# Side-chain recognition between a nanobody and a lincosamide resistance protein

The target is a bacterial lincosamide resistance protein: MQAELVLALWTLFEENDLQVCLDGGWAVDAALGQQTRPHGDLDIALPASRVPALRQLLSGLGFDEIPQPNSSEHNFVLQDRDGAQLDVHSYELNPDGSNRSGVAYIADHLSGEGWILGHRVRCVPPDWLVRFHAGYDLDDNDWHDVRLLCERFAIQVPDDFIPFLDRHSEE

The starting nanobody, numbered sequentially rather than by an antibody scheme, is: QLQLVESGGGLVQAGGSMRLSCAASGSIRMYIMGWHRQAPGKQRELVAAILVEYTKHDDSVKGRFTISRDNTKNTVYLQMNSLKVEDTAVYYCARKLGLLTLAASYWGQGTQVTVSS

This is the structural model for those sequences.
């Protein structure tokens, strides 16, 4: 998905008060203020109460839901007829910012800012983006994103990435 | 229902320029808009598409044609420069269901562009 398309979609999300926050690979590059690698899709988080308005907007742009084995009311994929994919995550928060329902976001996860083509967007903040990359079956894209975030924001590289540090020390 | 009305077509010499306009009867702000063309005996083909400020142009027209729009006038434009005889076609305005696909929810009636050598 091209940066210009991400920004076009962001503009429409804001104009419709959808309260979207970027996650995933585009959130990393937004936090870094520039595109650092290709991204196949756009990960977004929004309140579950805004999902009907999101679906109506995206349907008018030719997006349809693609069934996935793990699709749910709160986690689903929309694709346009050109193959551009939106990975949608919905949530509800309690008044104190804790997770009430949906995908397990808390208010702190949604508190970051970033830039796409010089335009300010909301995204997952760098510390949380690094934590979200931790896990099993990490790949070179995970290392790429985490290394750049840790260098830029002075974040400790998680232990899960120690094997990738050995490969880069040979340079 | 949305209506799309093209204007600005006609006869032009090869190497010349022309600007097409597409007036919409309603808001185009939150939609993909585009230009397609159909030459005699040919299939309709994508020329250019626009969503907000994001534009796509077919490779055959890149550097020569520019899609733009004015949301306050609900109007889409196609600036055509360095015209070639092979650009001769009926040009259609559309509200599209994708930037690159031919699928559209609304079509204009078309305007003829004829490029003479």

All structures and effects on binding described here are computed, not measured.

## The CDR3 loop beside target R81 and D82

The first variant carries the CDR3 replacement L100V, which sharply lowers predicted binding. In the starting nanobody, L100 rests against target D82 and forms a backbone hydrogen bond to it. With valine the complex cannot be modelled reliably, possibly because a side chain that branches so near the backbone disturbs the shape of the loop.

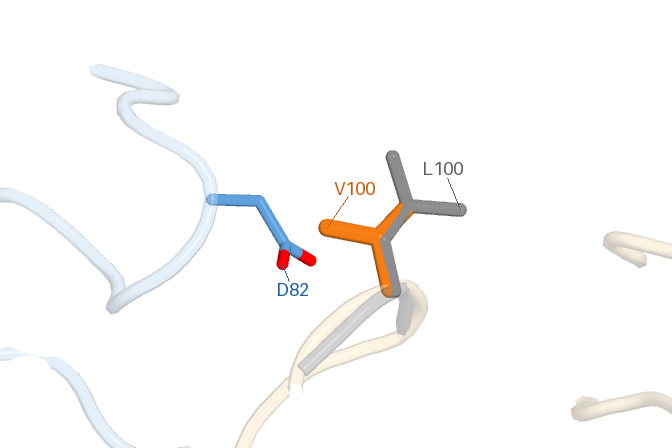
L100V overlaid on the parent pose near target D82, with the old side chain in gray, the new one in orange and the target in blue. Dashes in these pictures mark polar contacts in a single prediction; the description keeps to bonds found in a majority of the models.

The predicted effect of L97K on target engagement is a large reduction relative to the parent sequence. Binder L97 lies against target G62 and R81, whereas the lysine variant finds no dependable placement. A positive charge would plausibly be unwelcome beside the arginine, and leucine stays.

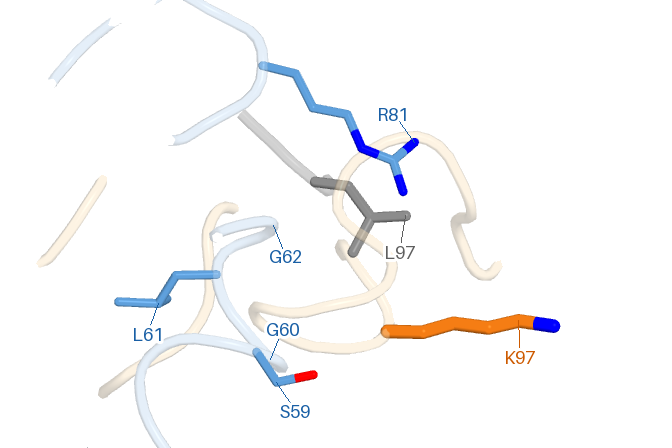
L97K overlaid on the parent pose, with target S59, G60, L61, G62 and R81.

## CDR1 and CDR2 against the target helices

As a result of M30N in CDR1, predicted affinity increases greatly. The methionine makes nonpolar contact with target L12 and L57. Asparagine gives up L12, keeps L57 and adds a hydrogen bond to target N16, which suggests that a short amide with a polar partner suits this spot better than a long hydrophobic chain. This variant becomes the parent sequence.

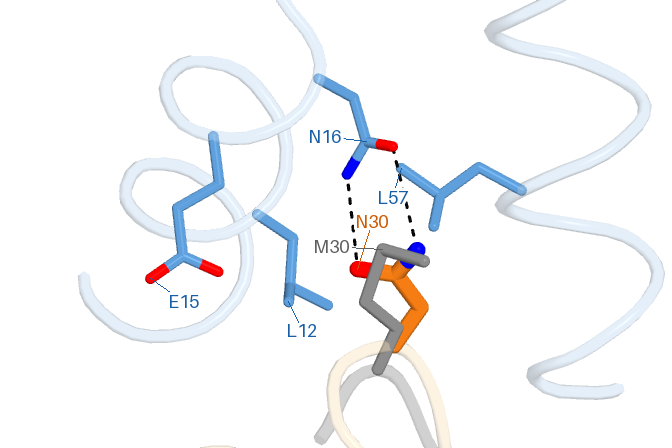
M30N with target L12, E15, N16 and L57.

If L51T is engineered into CDR2, the target is expected to find the nanobody a much looser partner. Binder L51 sits against target A8, and no trustworthy complex emerges with threonine. The shorter, more polar side chain may be unable to reach and cover the small alanine, so the replacement is not kept.

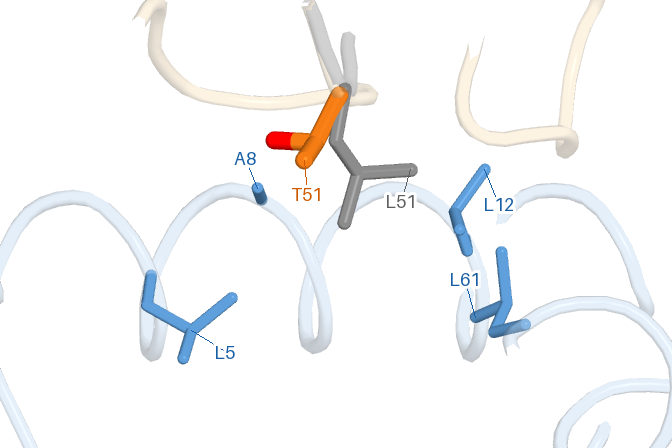
L51T overlaid on the parent pose, with target L5, A8, L12 and L61.

## Along CDR3 and its flank

For G98F and T101W together, the computed change in binding is a large decrease. In the parent sequence, G98 only grazes target L61 and D82, while T101 leans on target R81. The variant has no well-defined binding position. Two large rings may crowd the loop, although their effects cannot be separated.

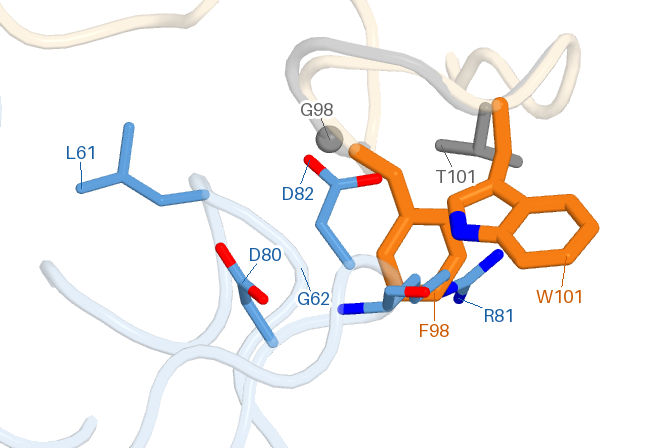
G98F and T101W overlaid on the parent pose, with target L61, G62, D80, R81 and D82.

Here G98N, made alone, strongly lowers predicted binding. Asparagine reaches target R81, but other contacts disappear: binder Y31 leaves target G60, binder L97 leaves target G62, and binder T101 leaves target R81. Glycine hardly touches the target itself, so its value probably lies in a small size or backbone freedom that lets other residues settle into place.

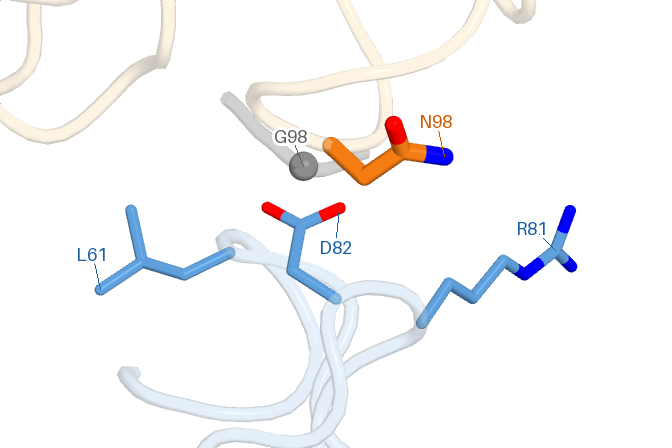
G98N with target L61, R81 and D82.

The modelled effect of T101Q is reduced engagement relative to the parent sequence. Glutamine preserves the threonine's contact with target R81 and adds hydrogen bonds to the R81 backbone and to target D82. These contacts do not explain the decline, though immobilizing a long polar side chain may cost more than the bonds return.

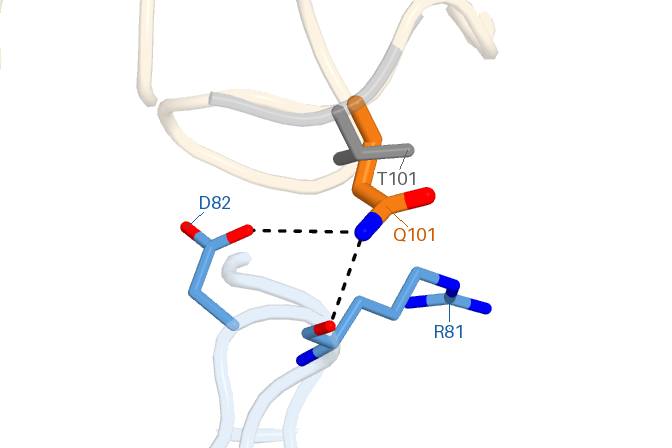
T101Q with target R81 and D82.

As a result of L97D, predicted affinity decreases steeply, and the nanobody can no longer be placed with confidence. Aspartate might seem a natural partner for target R81, yet it fares poorly, as lysine does. With both charges disfavored, the likelier requirement is the nonpolar surface that leucine lays against target G62 and R81.

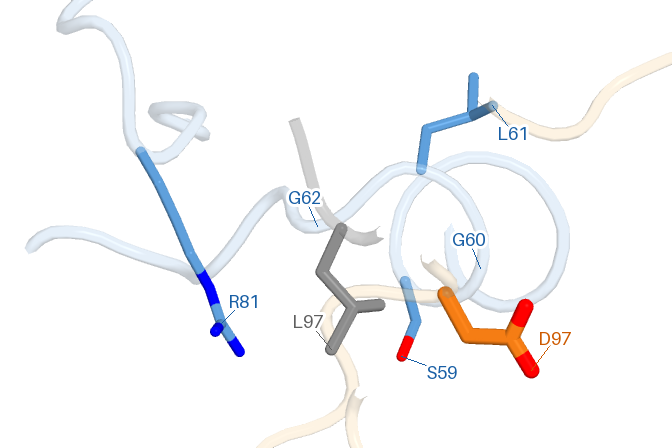
L97D overlaid on the parent pose, with target S59, G60, L61, G62 and R81.

If L99Y is introduced, the nanobody is predicted to become a far looser partner. Binder L99 forms a backbone hydrogen bond to target D82, and the tyrosine variant yields no reliable pose. Tyrosine could in principle make the same bond, so that contact alone does not account for the loss. The ring may fit the loop poorly.

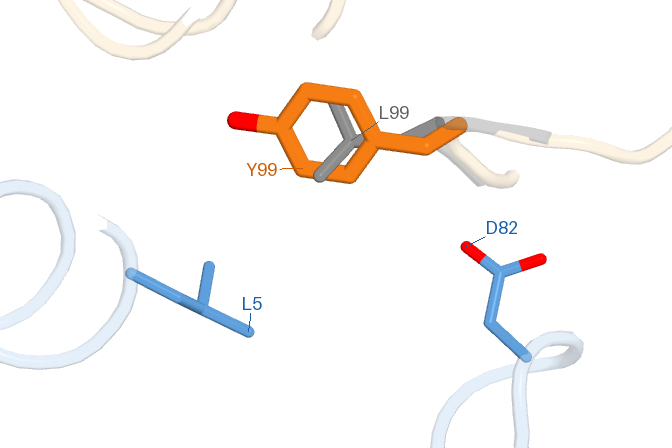
L99Y overlaid on the parent pose, with target L5 and D82.

For S105D, the computed change in binding is an increase. Neither serine nor aspartate keeps a stable contact with the target, so there is no direct interaction to credit. An influence on CDR3 conformation or overall charge is possible. S105D joins M30N in the parent sequence.

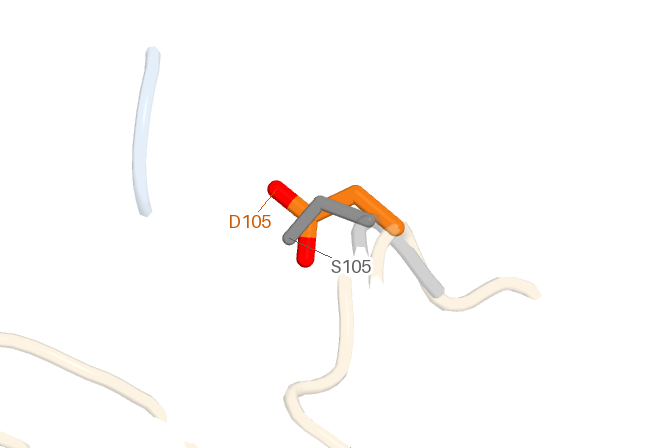
S105D, with no target residue near enough to be drawn.

Here L100S keeps predicted binding about steady and is not carried forward. Serine retains the backbone hydrogen bond to target D82 but lacks the leucine's packing against it. Elsewhere, binder L51 gains contact with target L12, and binder T101 loses the backbone hydrogen bond it makes to D82 in the current parent. Leucine's bulk thus seems dispensable, and the poor result with valine more likely reflects its branching than its size.

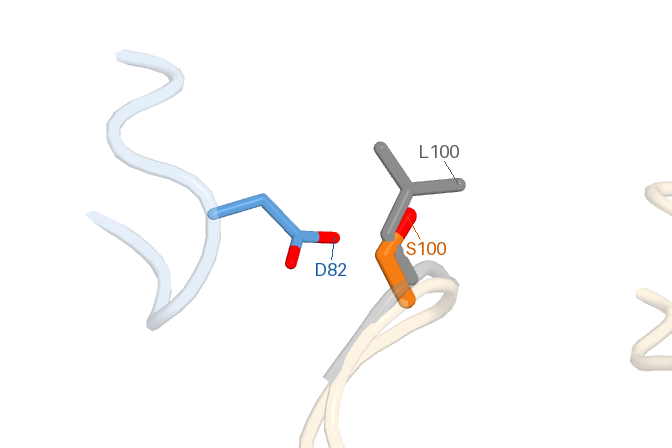
L100S with target D82.

## The helical face and the target loops together

The predicted effect of R29S and A103D together is improved engagement relative to the parent sequence. Binder R29, which forms a salt bridge with target E15 in the starting nanobody, by now only brushes target L12 and E15, and serine keeps just the faint contact with L12. Binder A103 lies at the margin of target R81, whereas aspartate packs against that arginine and forms a salt bridge with it. The charge pair is a plausible source of the gain, but neither replacement is tested alone. Both enter the parent sequence.

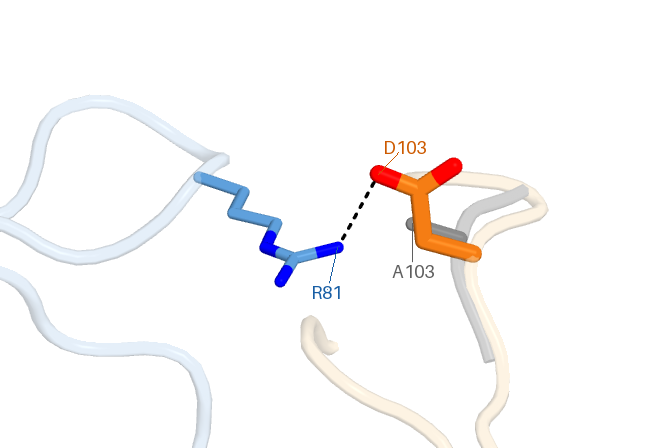
A103D with target R81.

As a result of V52G and L97P, predicted affinity decreases greatly. Binder V52 covers target A8, T11 and L12, and glycine holds none of these contacts. Proline at binder position 97 still meets target R81 but no longer G62. Binder L51 picks up target L12 and L61, while binder T101 loses its backbone bond to target D82 and binder D103 its packing on R81. Lost nonpolar cover on the helix, a constrained CDR3 backbone, or both could be responsible.

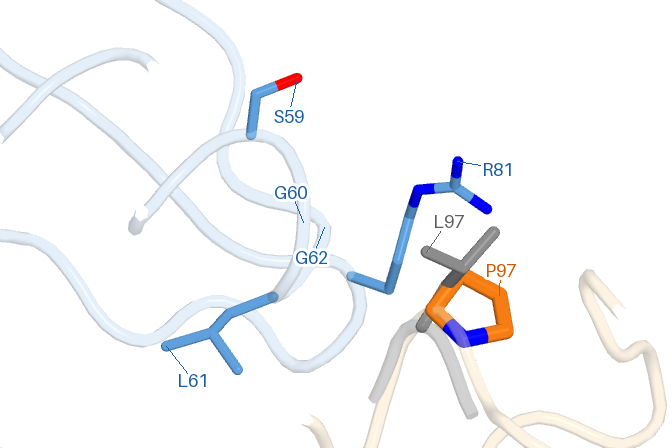
L97P with target S59, G60, L61, G62 and R81.

## The center of CDR3

If T101N is built into the parent sequence, the target is expected to find an essentially unchanged partner. Asparagine keeps the backbone hydrogen bond to target D82 and trades the threonine's contact with target R81 for another hydrogen bond to D82. Binder L51 also gains contact with target L12. These changes may roughly balance, and threonine is retained.

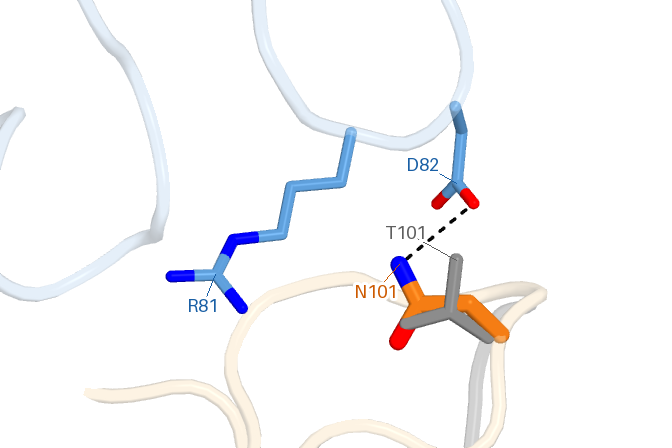
T101N with target R81 and D82.

For G98E combined with L100F, the computed change in binding is a large decrease. Glutamate finds no lasting partner, and phenylalanine lies against target R81 in place of the leucine's packing and backbone bond at target D82. Binder L97 loses target G62, and binder T101 loses its contacts with both R81 and D82. The pattern partly resembles that of G98N, which is consistent with a need for glycine, although phenylalanine may contribute too.

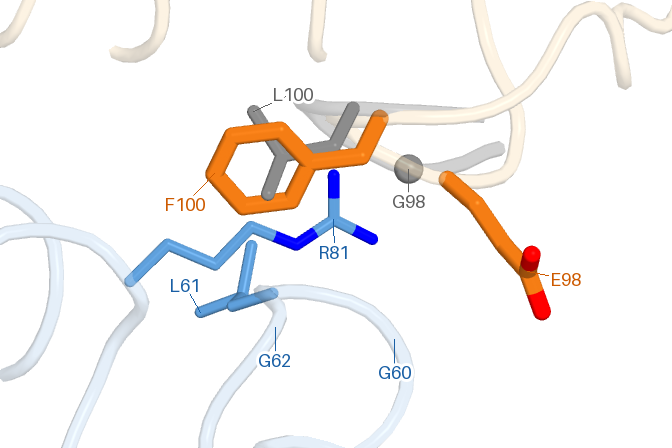
G98E and L100F, with the parent binder overlaid on the new pose beside target G60, L61, G62 and R81.

Here L97D, now made in a parent sequence that includes S29, D103 and D105, again sharply lowers predicted binding. Leucine's fit against target G62 and R81 gives way to a complex too uncertain to interpret. The same result in two backgrounds supports a preference for a nonpolar side chain at this position.

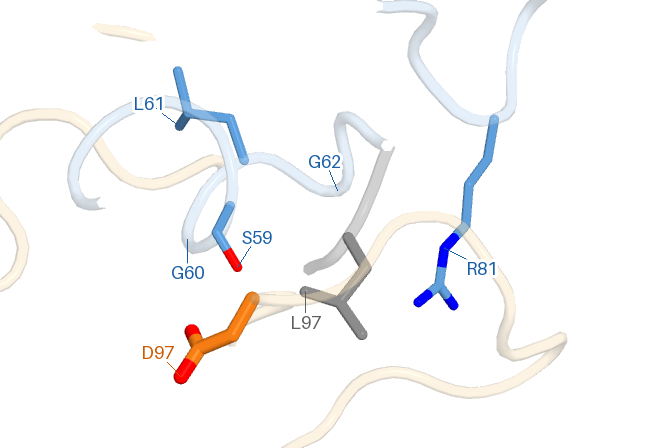
L97D overlaid on the current parent pose, with target S59, G60, L61, G62 and R81.

With T101S, modelled target engagement is comparable to that of the parent sequence, which stays as it is. Serine preserves the backbone hydrogen bond to target D82, although neither it nor binder D103 now packs against target R81. Together with T101N, this suggests that threonine's contact with the arginine matters little.

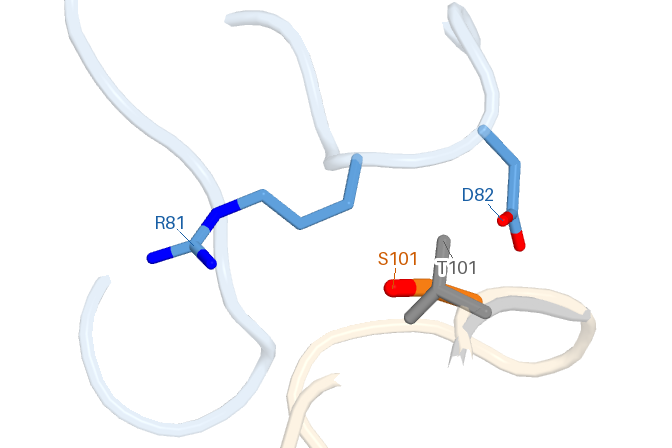
T101S with target R81 and D82.

## What the target wants from a binder

The best design of the series carries R29S, M30N, A103D and S105D, and is predicted to bind far better than the starting nanobody, through a confidently modelled interface. Its sequence is: QLQLVESGGGLVQAGGSMRLSCAASGSISNYIMGWHRQAPGKQRELVAAILVEYTKHDDSVKGRFTISRDNTKNTVYLQMNSLKVEDTAVYYCARKLGLLTLDADYWGQGTQVTVSS

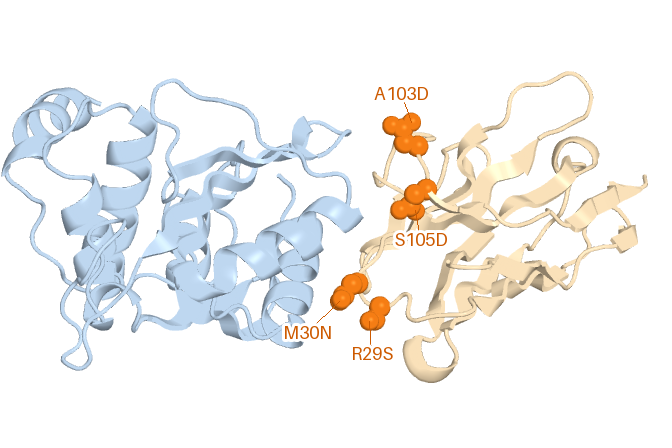
The whole final complex, with the target in pale blue, the binder in pale orange and the side chains that differ from the start as orange spheres.

On the target helices, the predictions favor mostly nonpolar cover with a well-placed amide. Binder N30 hydrogen-bonds to target N16 while touching L57, and binder L51 and V52 cover the patch formed by target A8, T11 and L12. Binder Y31 and I32 meet target G60 and L61, and binder Y54 lies on target E4 and L5 with a hydrogen bond to Q2, although no variant tests these three positions.

At the target loops, the predictions favor a CDR3 that makes backbone hydrogen bonds from positions 99, 100 and 101 to target D82, with leucine at 97 and 99 and glycine at 98. Binder position 100 accepts leucine or serine, and position 101 accepts the small polar threonine, serine or asparagine. Aspartate at binder position 103, facing target R81, is favored in combination with S29, and aspartate at 105 is favored without a steady contact.

The binder replacements that the predictions disfavor are a charge of either sign at 97, asparagine at 98, tyrosine at 99, valine at 100, glutamine at 101 and threonine at 51, along with the tested pairs that remove G98 or V52. They appear to reward keeping CDR3 seated against target R81 and D82 more than simply adding hydrogen bonds there.